Designing a minibinder against Pseudomonas peptidase S24

An arginine ends the target chain, just beyond a strand that the starting binder pairs with backbone to backbone. The target is peptidase S24 from Pseudomonas, possibly a single domain of it, and the binder has 67 residues. All structures and binding outcomes here are computed, not measured.

Target sequence: MPSFIQPIKLAPSTTLLPLYGVKIPAGFPSPAQDFIEPSISLDELMSIRAPHVYLMRCCGMSMRDAGILDGDILVVDRAAVAMPGDVVVASFNNDPIVKHVEVNQGVIVALRSANPEYPDIEPREGDVVEIWGVVTSSVRLHRR

Starting binder: SMTFEEIEERFLELFEESPEFLAFLQAAQRLLSENGVPKLKVPVTAEDEDGEEVELDMEMNIIRRLN

The two are predicted to dock like this:
Amino acid sequence: MPSFIQPIKLAPSTTLLPLYGVKIPAGFPSPAQDFIEPSISLDELMSIRAPHVYLMRCCGMSMRDAGILDGDILVVDRAAVAMPGDVVVASFNNDPIVKHVEVNQGVIVALRSANPEYPDIEPREGDVVEIWGVVTSSVRLHRR
Amino acid sequence: SMTFEEIEERFLELFEESPEFLAFLQAAQRLLSENGVPKLKVPVTAEDEDGEEVELDMEMNIIRRLN
């Protein structure tokens, strides 16, 4: 079954999240201290603003072995230049897909699933491939 | 009460309206990548439509380039 990406609708929200209340679990490498809340200075926050970063919901399991599951939220960087082996959000003949990109001398030669149960794509003459952005991380929510 | 999917949608809407949270995700991504850590799981809270707090774990996975 092919995977596809759904854009996340933008809507106002009154739900608040504590930015400075994030704790890093024990055993996680942190620069200085276990169980210390990470902090981001106001200057860093202002410089980290990334108008080219988008959240997109993933549908399907074609990228399971890349750690992306059905329903995950992808963090997509539209300013990044896709490098060989990156996970990209792309269109293949107007169909949205998420795949590893294989690039040879600046030409996309394959779009590969990270799941052996799903086919790879090798574009042929007449096919249109457009890279929309590079997936840098994913977010998954779990009920506690 | 809201379903988990409804909570997830409201959670993501907050993310897109909060430059501070997007900055957190990018900073966390950088920290994880620099230390070779593939995954971060952090506690977060959200409010349902009745104003009740729902405790969730947010799992962030670094997406690696395939060789």
């Amino acid at each position: 079954m092919p995977s596809f990406i759904q854009p996340i609708k933008l809507a106002p929200s009154t739900t608040l999240l504590p930015l400075y209340g994030v704790k890093i679990p024990a055993g996680f490498p942190s620069p200085a201290q276990d169980f210390i809340e990470p902090s981001i200075s106001l200057d860093e926050l202002m410089s980290i603003r990334a108008p080219h970063v988008y959240l997109m919901r993933c549908c399907g399991m074609s990228m399971r072995d890349a750690g992306i599951l059905d329903g995950d939220i992808l963090v997509v960087d539209r300013a990044a230049v896709a490098m060989p082996g990156d996970v990209v959000v792309a269109s293949f003949n107007n169909d949205p897909i998420v795949k590893h990109v294989e690039v040879n001398q600046g030409v996309i030669v394959a779009l590969r699933s990270a799941n052996p149960e799903y086919p790879d794509i090798e574009p042929r003459e007449g096919d249109v491939v457009e890279i929309w952005g590079v997936v840098t991380s994913s977010v998954r929510l779990h009920r506690r | 009460s809201m379903t988990f999917e409804e909570i997830e949608e409201r959670f993501l809407e907050l993310f897109e309206e909060s430059p501070e949270f997007l900055a957190f995700l990018q900073a966390a991504q950088r920290l994880l990548s620099e230390n070779g850590v593939p995954k971060l799981k952090v506690p977060v809270t959200a409010e349902d439509e009745d104003g009740e707090e729902v405790e969730l774990d947010m799992e962030m996975n670094i997406i690696r380039r395939l060789n």

Each variant is compared with the baseline, the best design so far. Residues belong to the binder unless marked as the target's.

1. Q: Does F4M+E5D+Q29E impair binding? A: No, predicted binding improves, and this variant becomes the baseline. In helix 1, D5 gains a salt bridge to target R57, while M4 keeps target L141 and R143 but loses H142. In helix 2, E29 hydrogen-bonds to target T136 and S137, where glutamine bonded only to T136. The added polar contacts may help, but no substitution is isolated.

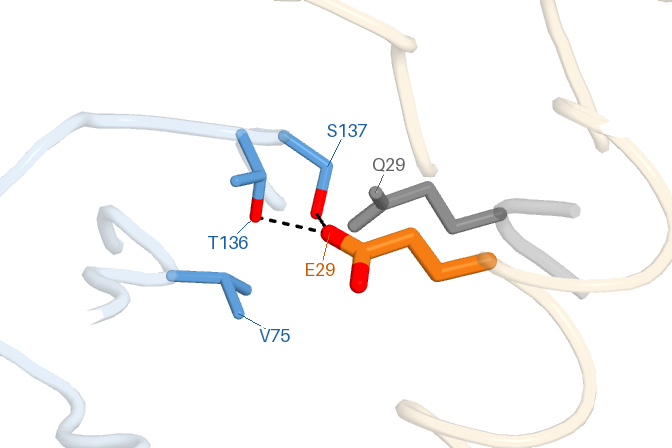
Q29E near target T136 and S137, with the old side chain gray, the new one orange and target residues blue. In every panel, a dashed line is a polar contact in that particular model; only those that persist from model to model count as bonds in the text.

2. Q: How is binding affected by E29D+V42M+D57S? A: Negatively, in the prediction. S57 keeps strand 2's backbone bond to target H142 but, being uncharged, loses the salt bridge to target R144. The shorter D29 retains its hydrogen bonds without packing on target S137. Position 42 in strand 1 only grazes the target either way.

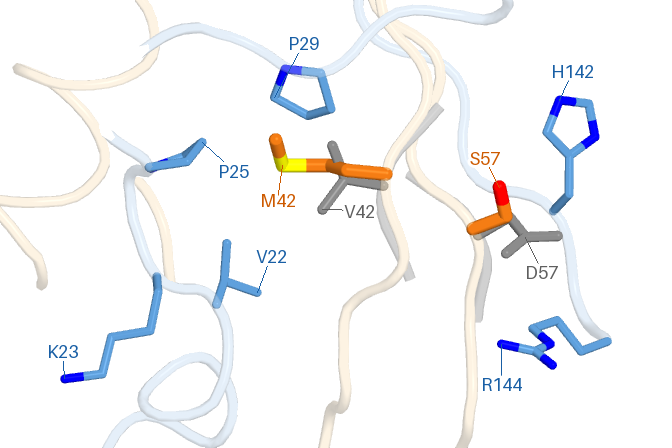
D57S and V42M with target V22, P25, H142 and R144.

3. Q: Would the binder bind better or worse after M2I+D5E+M58Q? A: Far worse, by prediction, with no reliable placement on the target. M58 in strand 2 lay against target V139 and L141, a greasy patch that probably suits glutamine poorly. The changes to M2, bonded to target R143, and to the salt-bridging D5 could also contribute.

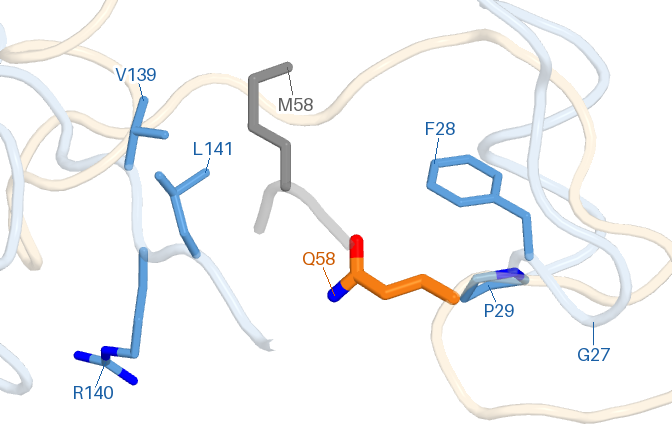
M58Q, laid onto the baseline pose, near target V139 and L141.

4. Q: How does E20D+V42A+E55D change affinity? A: It probably lowers it sharply, and the modelled placement is uncertain. Loop residue E20 and strand residue V42 made only glancing contact. E55 in strand 2 paired with and rested against target R144, so shortening it is one possible cause.

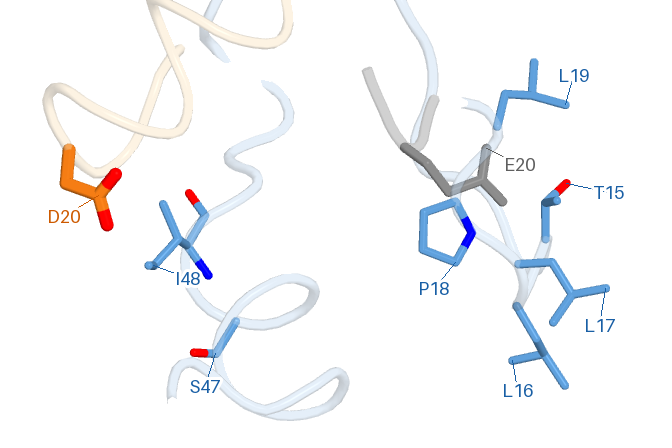
E20D, laid onto the baseline pose, near target T15 and L16.

5. Q: What would you expect from L22F+V54D? A: Expect roughly unchanged binding. In helix 2, F22 exchanges target L10 and L55 for R49, A50 and V53. D54 in strand 2 adds a salt bridge to target R143, while L25 loses target V139. Gains and losses may cancel.

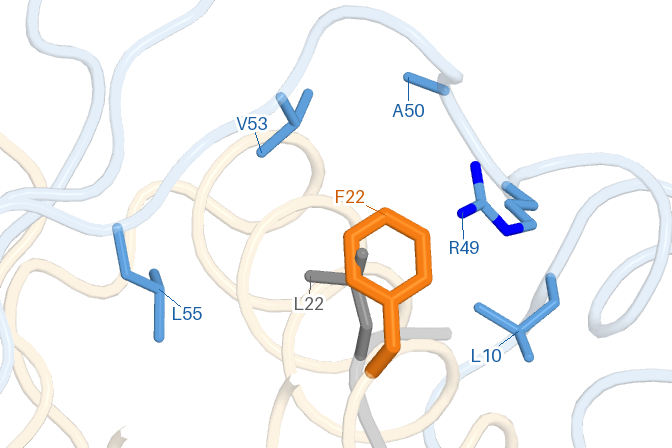
L22F among target L10, R49, A50, V53 and L55.

6. Q: Does F11Y+L31F+N35K impair binding? A: Yes, predicted binding is impaired. As the binder shifts, Y11 in helix 1 leaves target I73 and L141 for Y54. In helix 2, F31 trades target I36 and I40 for F28, and K35 loses target F35. The original hydrophobic fit may have been better.

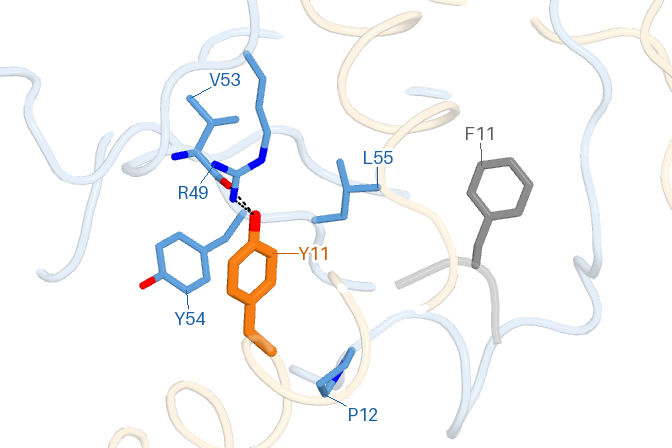
F11Y near target Y54, with the old binder laid onto the new pose.

7. Q: How is binding affected by Q26M+L56W? A: Hardly at all, as modelled. M26 in helix 2 extends from target V53 to M46, R49 and A50, and W56 in strand 2 spreads from target R143 to L141 and H142. The larger nonpolar surfaces seem tolerated, but helix 1 loses contacts as the binder moves.

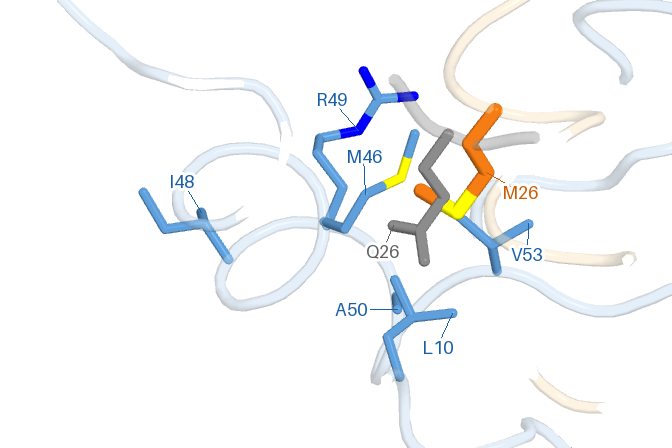
Q26M beside target M46, R49, A50 and V53.

8. Q: Would the binder bind better or worse after A23D+K41P+E55D? A: Much worse, apparently, with no dependable computed pose. A23 in helix 2 and K41 in strand 1 only brushed the target, but proline lacks a backbone NH and may disrupt the strand. E55D again shortens a partner of target R144, and again is not isolated.

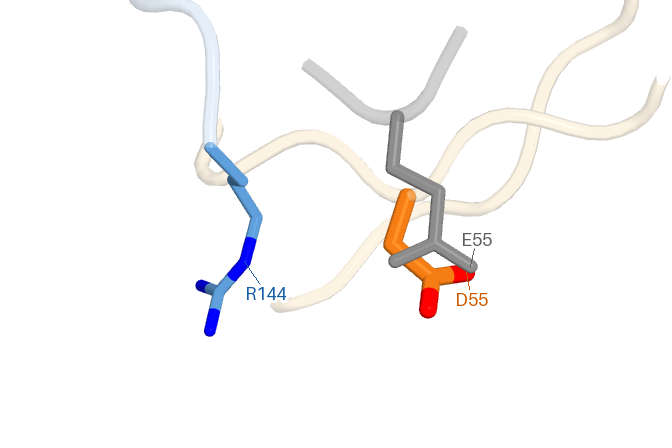
E55D, laid onto the baseline pose, beside target R144.

9. Q: How does E59S+R64L change affinity? A: The prediction lowers it greatly and leaves the placement unresolved. E59 in strand 2 formed a salt bridge with target R140 and a hydrogen bond with target H142. Loop residue R64 formed a salt bridge with target D86. Neither replacement carries a charge, which plausibly explains the loss.

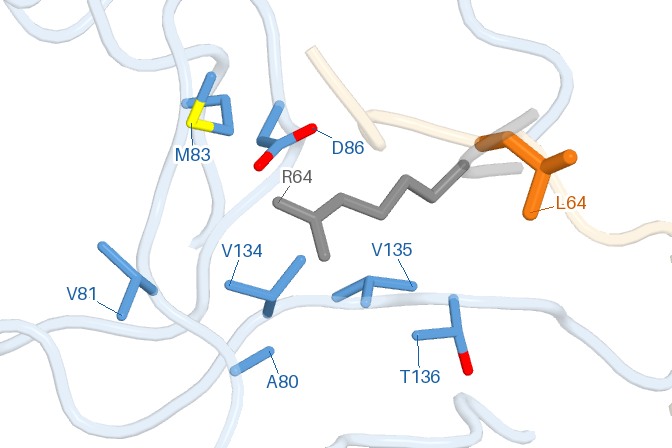
R64L, laid onto the baseline pose, near target V81, D86 and T136.

10. Q: What would you expect from I63L+R64W? A: Expect weaker binding. Both loop residues keep their backbone bonds to target T136, but L63 loses packing on target V87 and T136. W64 gives up the salt bridge to target D86 and the hydrogen bond to target V81, which an aromatic ring seems unable to make up for.

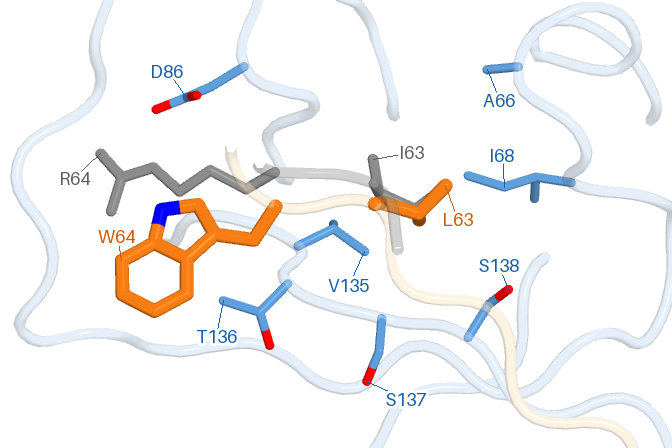
I63L and R64W with target I68, D86, V135 and T136.

11. Q: Does E29V+V37A impair binding? A: Yes, according to the prediction. V29 still touches target S137, but its nonpolar side chain cannot hydrogen-bond there or to target T136. That is the likelier cause, since loop position 37 makes no lasting contact before or after.

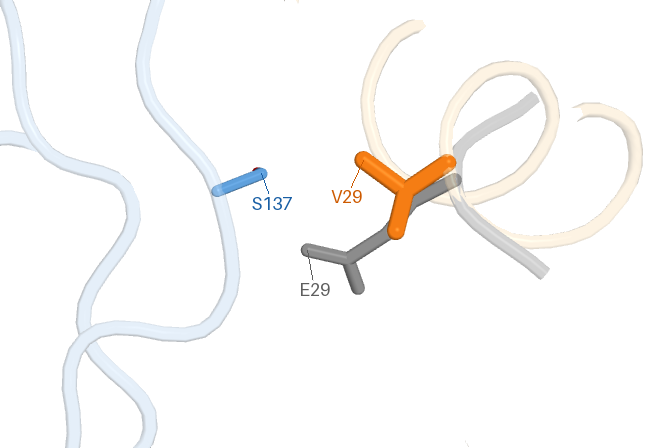
E29V beside target S137, with the old binder laid onto the new pose.

12. Q: How is binding affected by I7V+A27E+E29L? A: Negatively, as computed. L29 also forfeits the hydrogen bonds to target T136 and S137. E27 brings a charge against hydrophobic target L45, and V7 in helix 1 loses its faint contacts. E9's salt bridge to target R57 also goes, so several causes are possible.

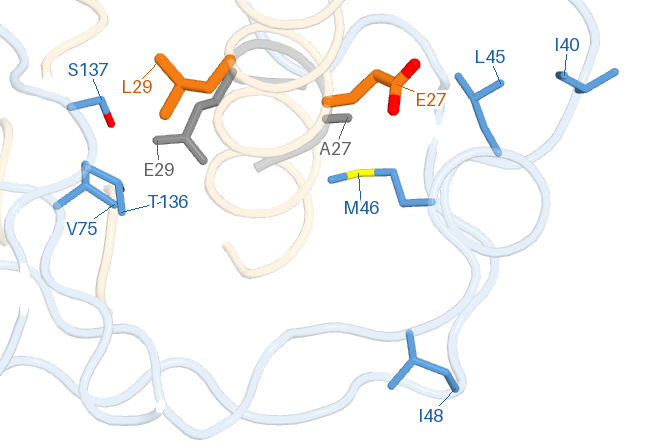
E29L and A27E with target L45, T136 and S137.

13. Q: Would the binder bind better or worse after F15Y+I63Q? A: Better, by prediction, and this variant becomes the baseline. Y15 in helix 1 moves from target L55 to L19. Q63 loses target V87 and S137 but keeps I68, V135 and T136, and its amide adds a hydrogen bond to the backbone of target A66. Either substitution, or the accompanying shift, could be responsible.

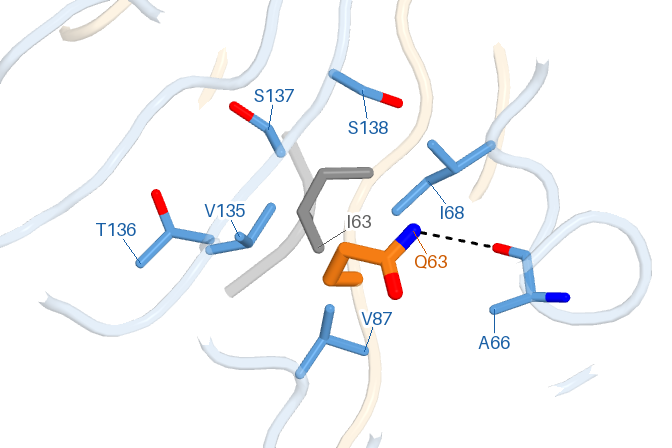
I63Q among target A66, I68, V135 and T136.

14. Q: How does L12I+A27E+T45V change affinity? A: It probably lowers it. I12 in helix 1 gains packing on target R57 and I73, while positions 27 and 45 stay clear of the target. The cost may be indirect: the binder shifts, and L25 leaves target L55 and V139.

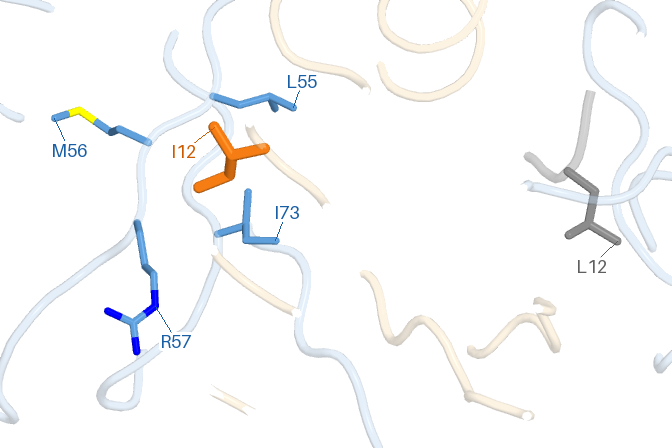
L12I near target R57 and I73, with the old binder laid onto the new pose.

15. Q: What would you expect from S33H+L56V? A: Expect much weaker binding. L56 packed along target L141, H142 and R143, which the smaller valine scarcely reaches. Position 33 in helix 2 has no stable contact either way. With tryptophan tolerated in variant 7, position 56 appears to need reach.

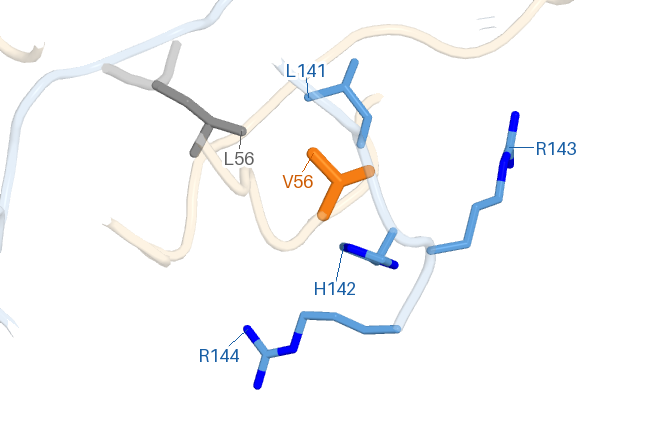
L56V along target L141 to R144, with the old binder laid onto the new pose.

16. Q: Does S18R+L22M impair binding? A: Yes, predicted binding drops steeply. M22 keeps leucine's contacts with target V53 and L55, and loop residue R18 merely brushes target Y20. These local contacts do not explain the drop, although L25 loses target V139 and L56 loses target L141.

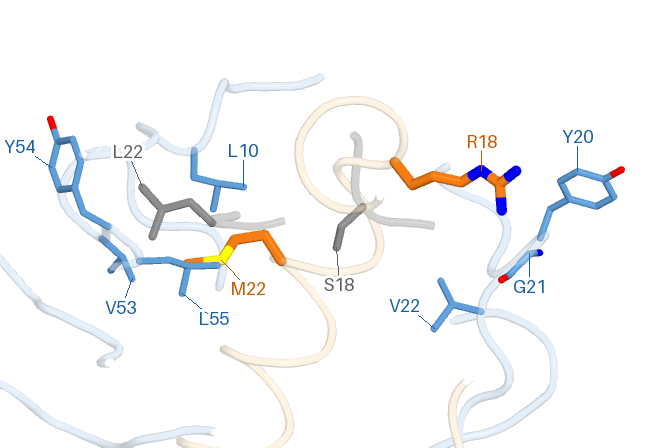
L22M and S18R with target Y20, V53 and L55, the old binder laid onto the new pose.

17. Q: How is binding affected by S18D+P19G+T45V? A: Very negatively, as modelled. None of these positions held the target steadily, and G19 and V45 only graze target R49 and L10, respectively. Contacts offer no explanation, though replacing proline with glycine may loosen the loop between the helices.

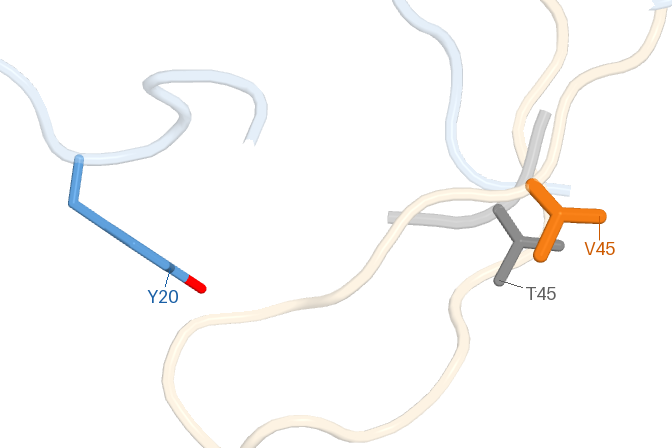
T45V with target Y20.

18. Q: Would the binder bind better or worse after L25A+E47K? A: Neither, it is predicted to be similar. A25 gives up most of helix 2's packing at this position on target L55, V75 and V139. K47 in strand 1 loses the backbone bond to target P18 and the salt bridge to target K23. F21 newly reaches target V139, which may partly compensate.

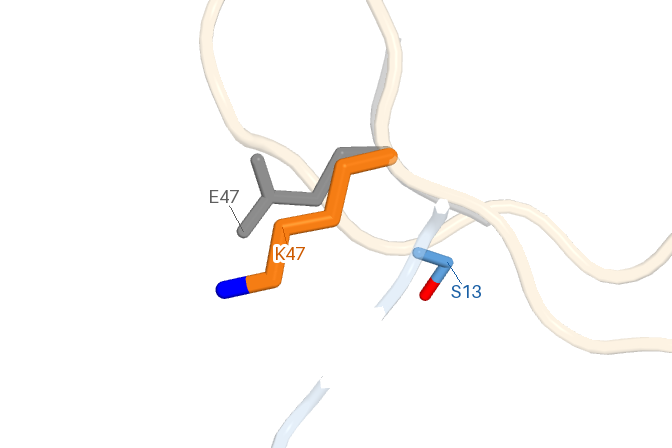
E47K with target S13, the old binder laid onto the new pose.

19. Q: How does E16M+E20D change affinity? A: It probably leaves it unchanged. M16 in helix 1 loses a faint touch on target V22, and D20 loses the salt bridge to target R49. That bridge seems dispensable, hinting that E20D was not the main problem in variant 4, although the baseline differs.

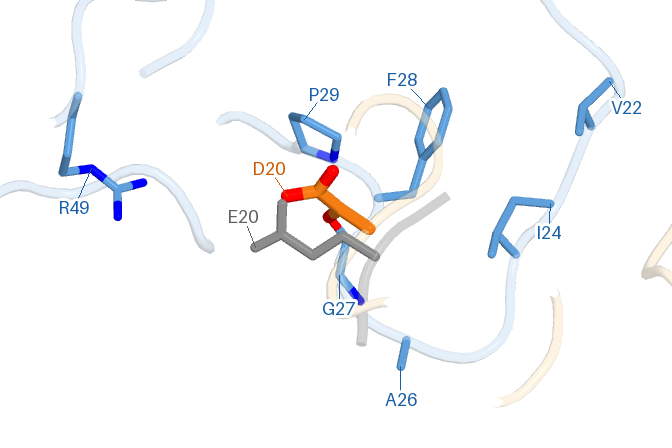
E20D with target A26 and R49.

The best design is variant 13, carrying F4M+E5D+Q29E+F15Y+I63Q, and it is predicted to bind far better than the start.

Final binder: SMTMDEIEERFLELYEESPEFLAFLQAAERLLSENGVPKLKVPVTAEDEDGEEVELDMEMNIQRRLN

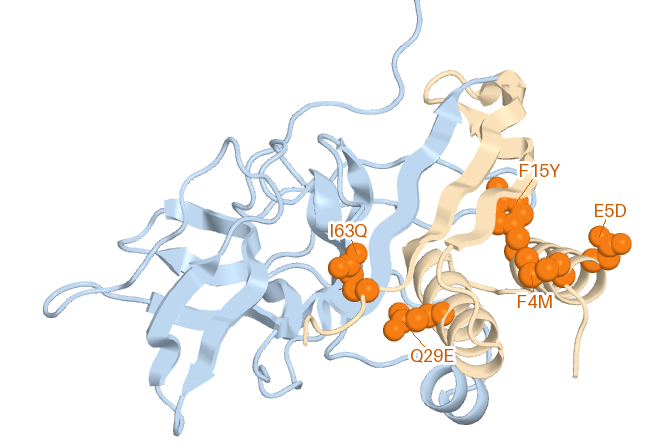
The final complex, target pale blue and binder pale orange, with side chains that differ from the start as orange spheres.

The predictions favor a binder that pairs its backbone with target S138, R140, H142 and R144. Along that strand they favor acidic E55, D57 and E59 facing the target arginines, hydrophobic M58 on target V139 and L141, and leucine or something larger at 56. Helix 2 presents nonpolar side chains at 21 and 22 to target L19, V53 and L55, with glutamate at 29 for target T136 and S137. The terminal loop is best with glutamine at 63 near target A66, in company with Y15, and with its arginines kept near target D86.

Because substitutions always came in groups, each preference is an inference. The predictions argue against neutralizing the strand's acids, shortening 55 or 56, making 58 polar, replacing E29 or R64, putting glutamate at 27 or proline in strand 1, and altering the loop at 18 and 19.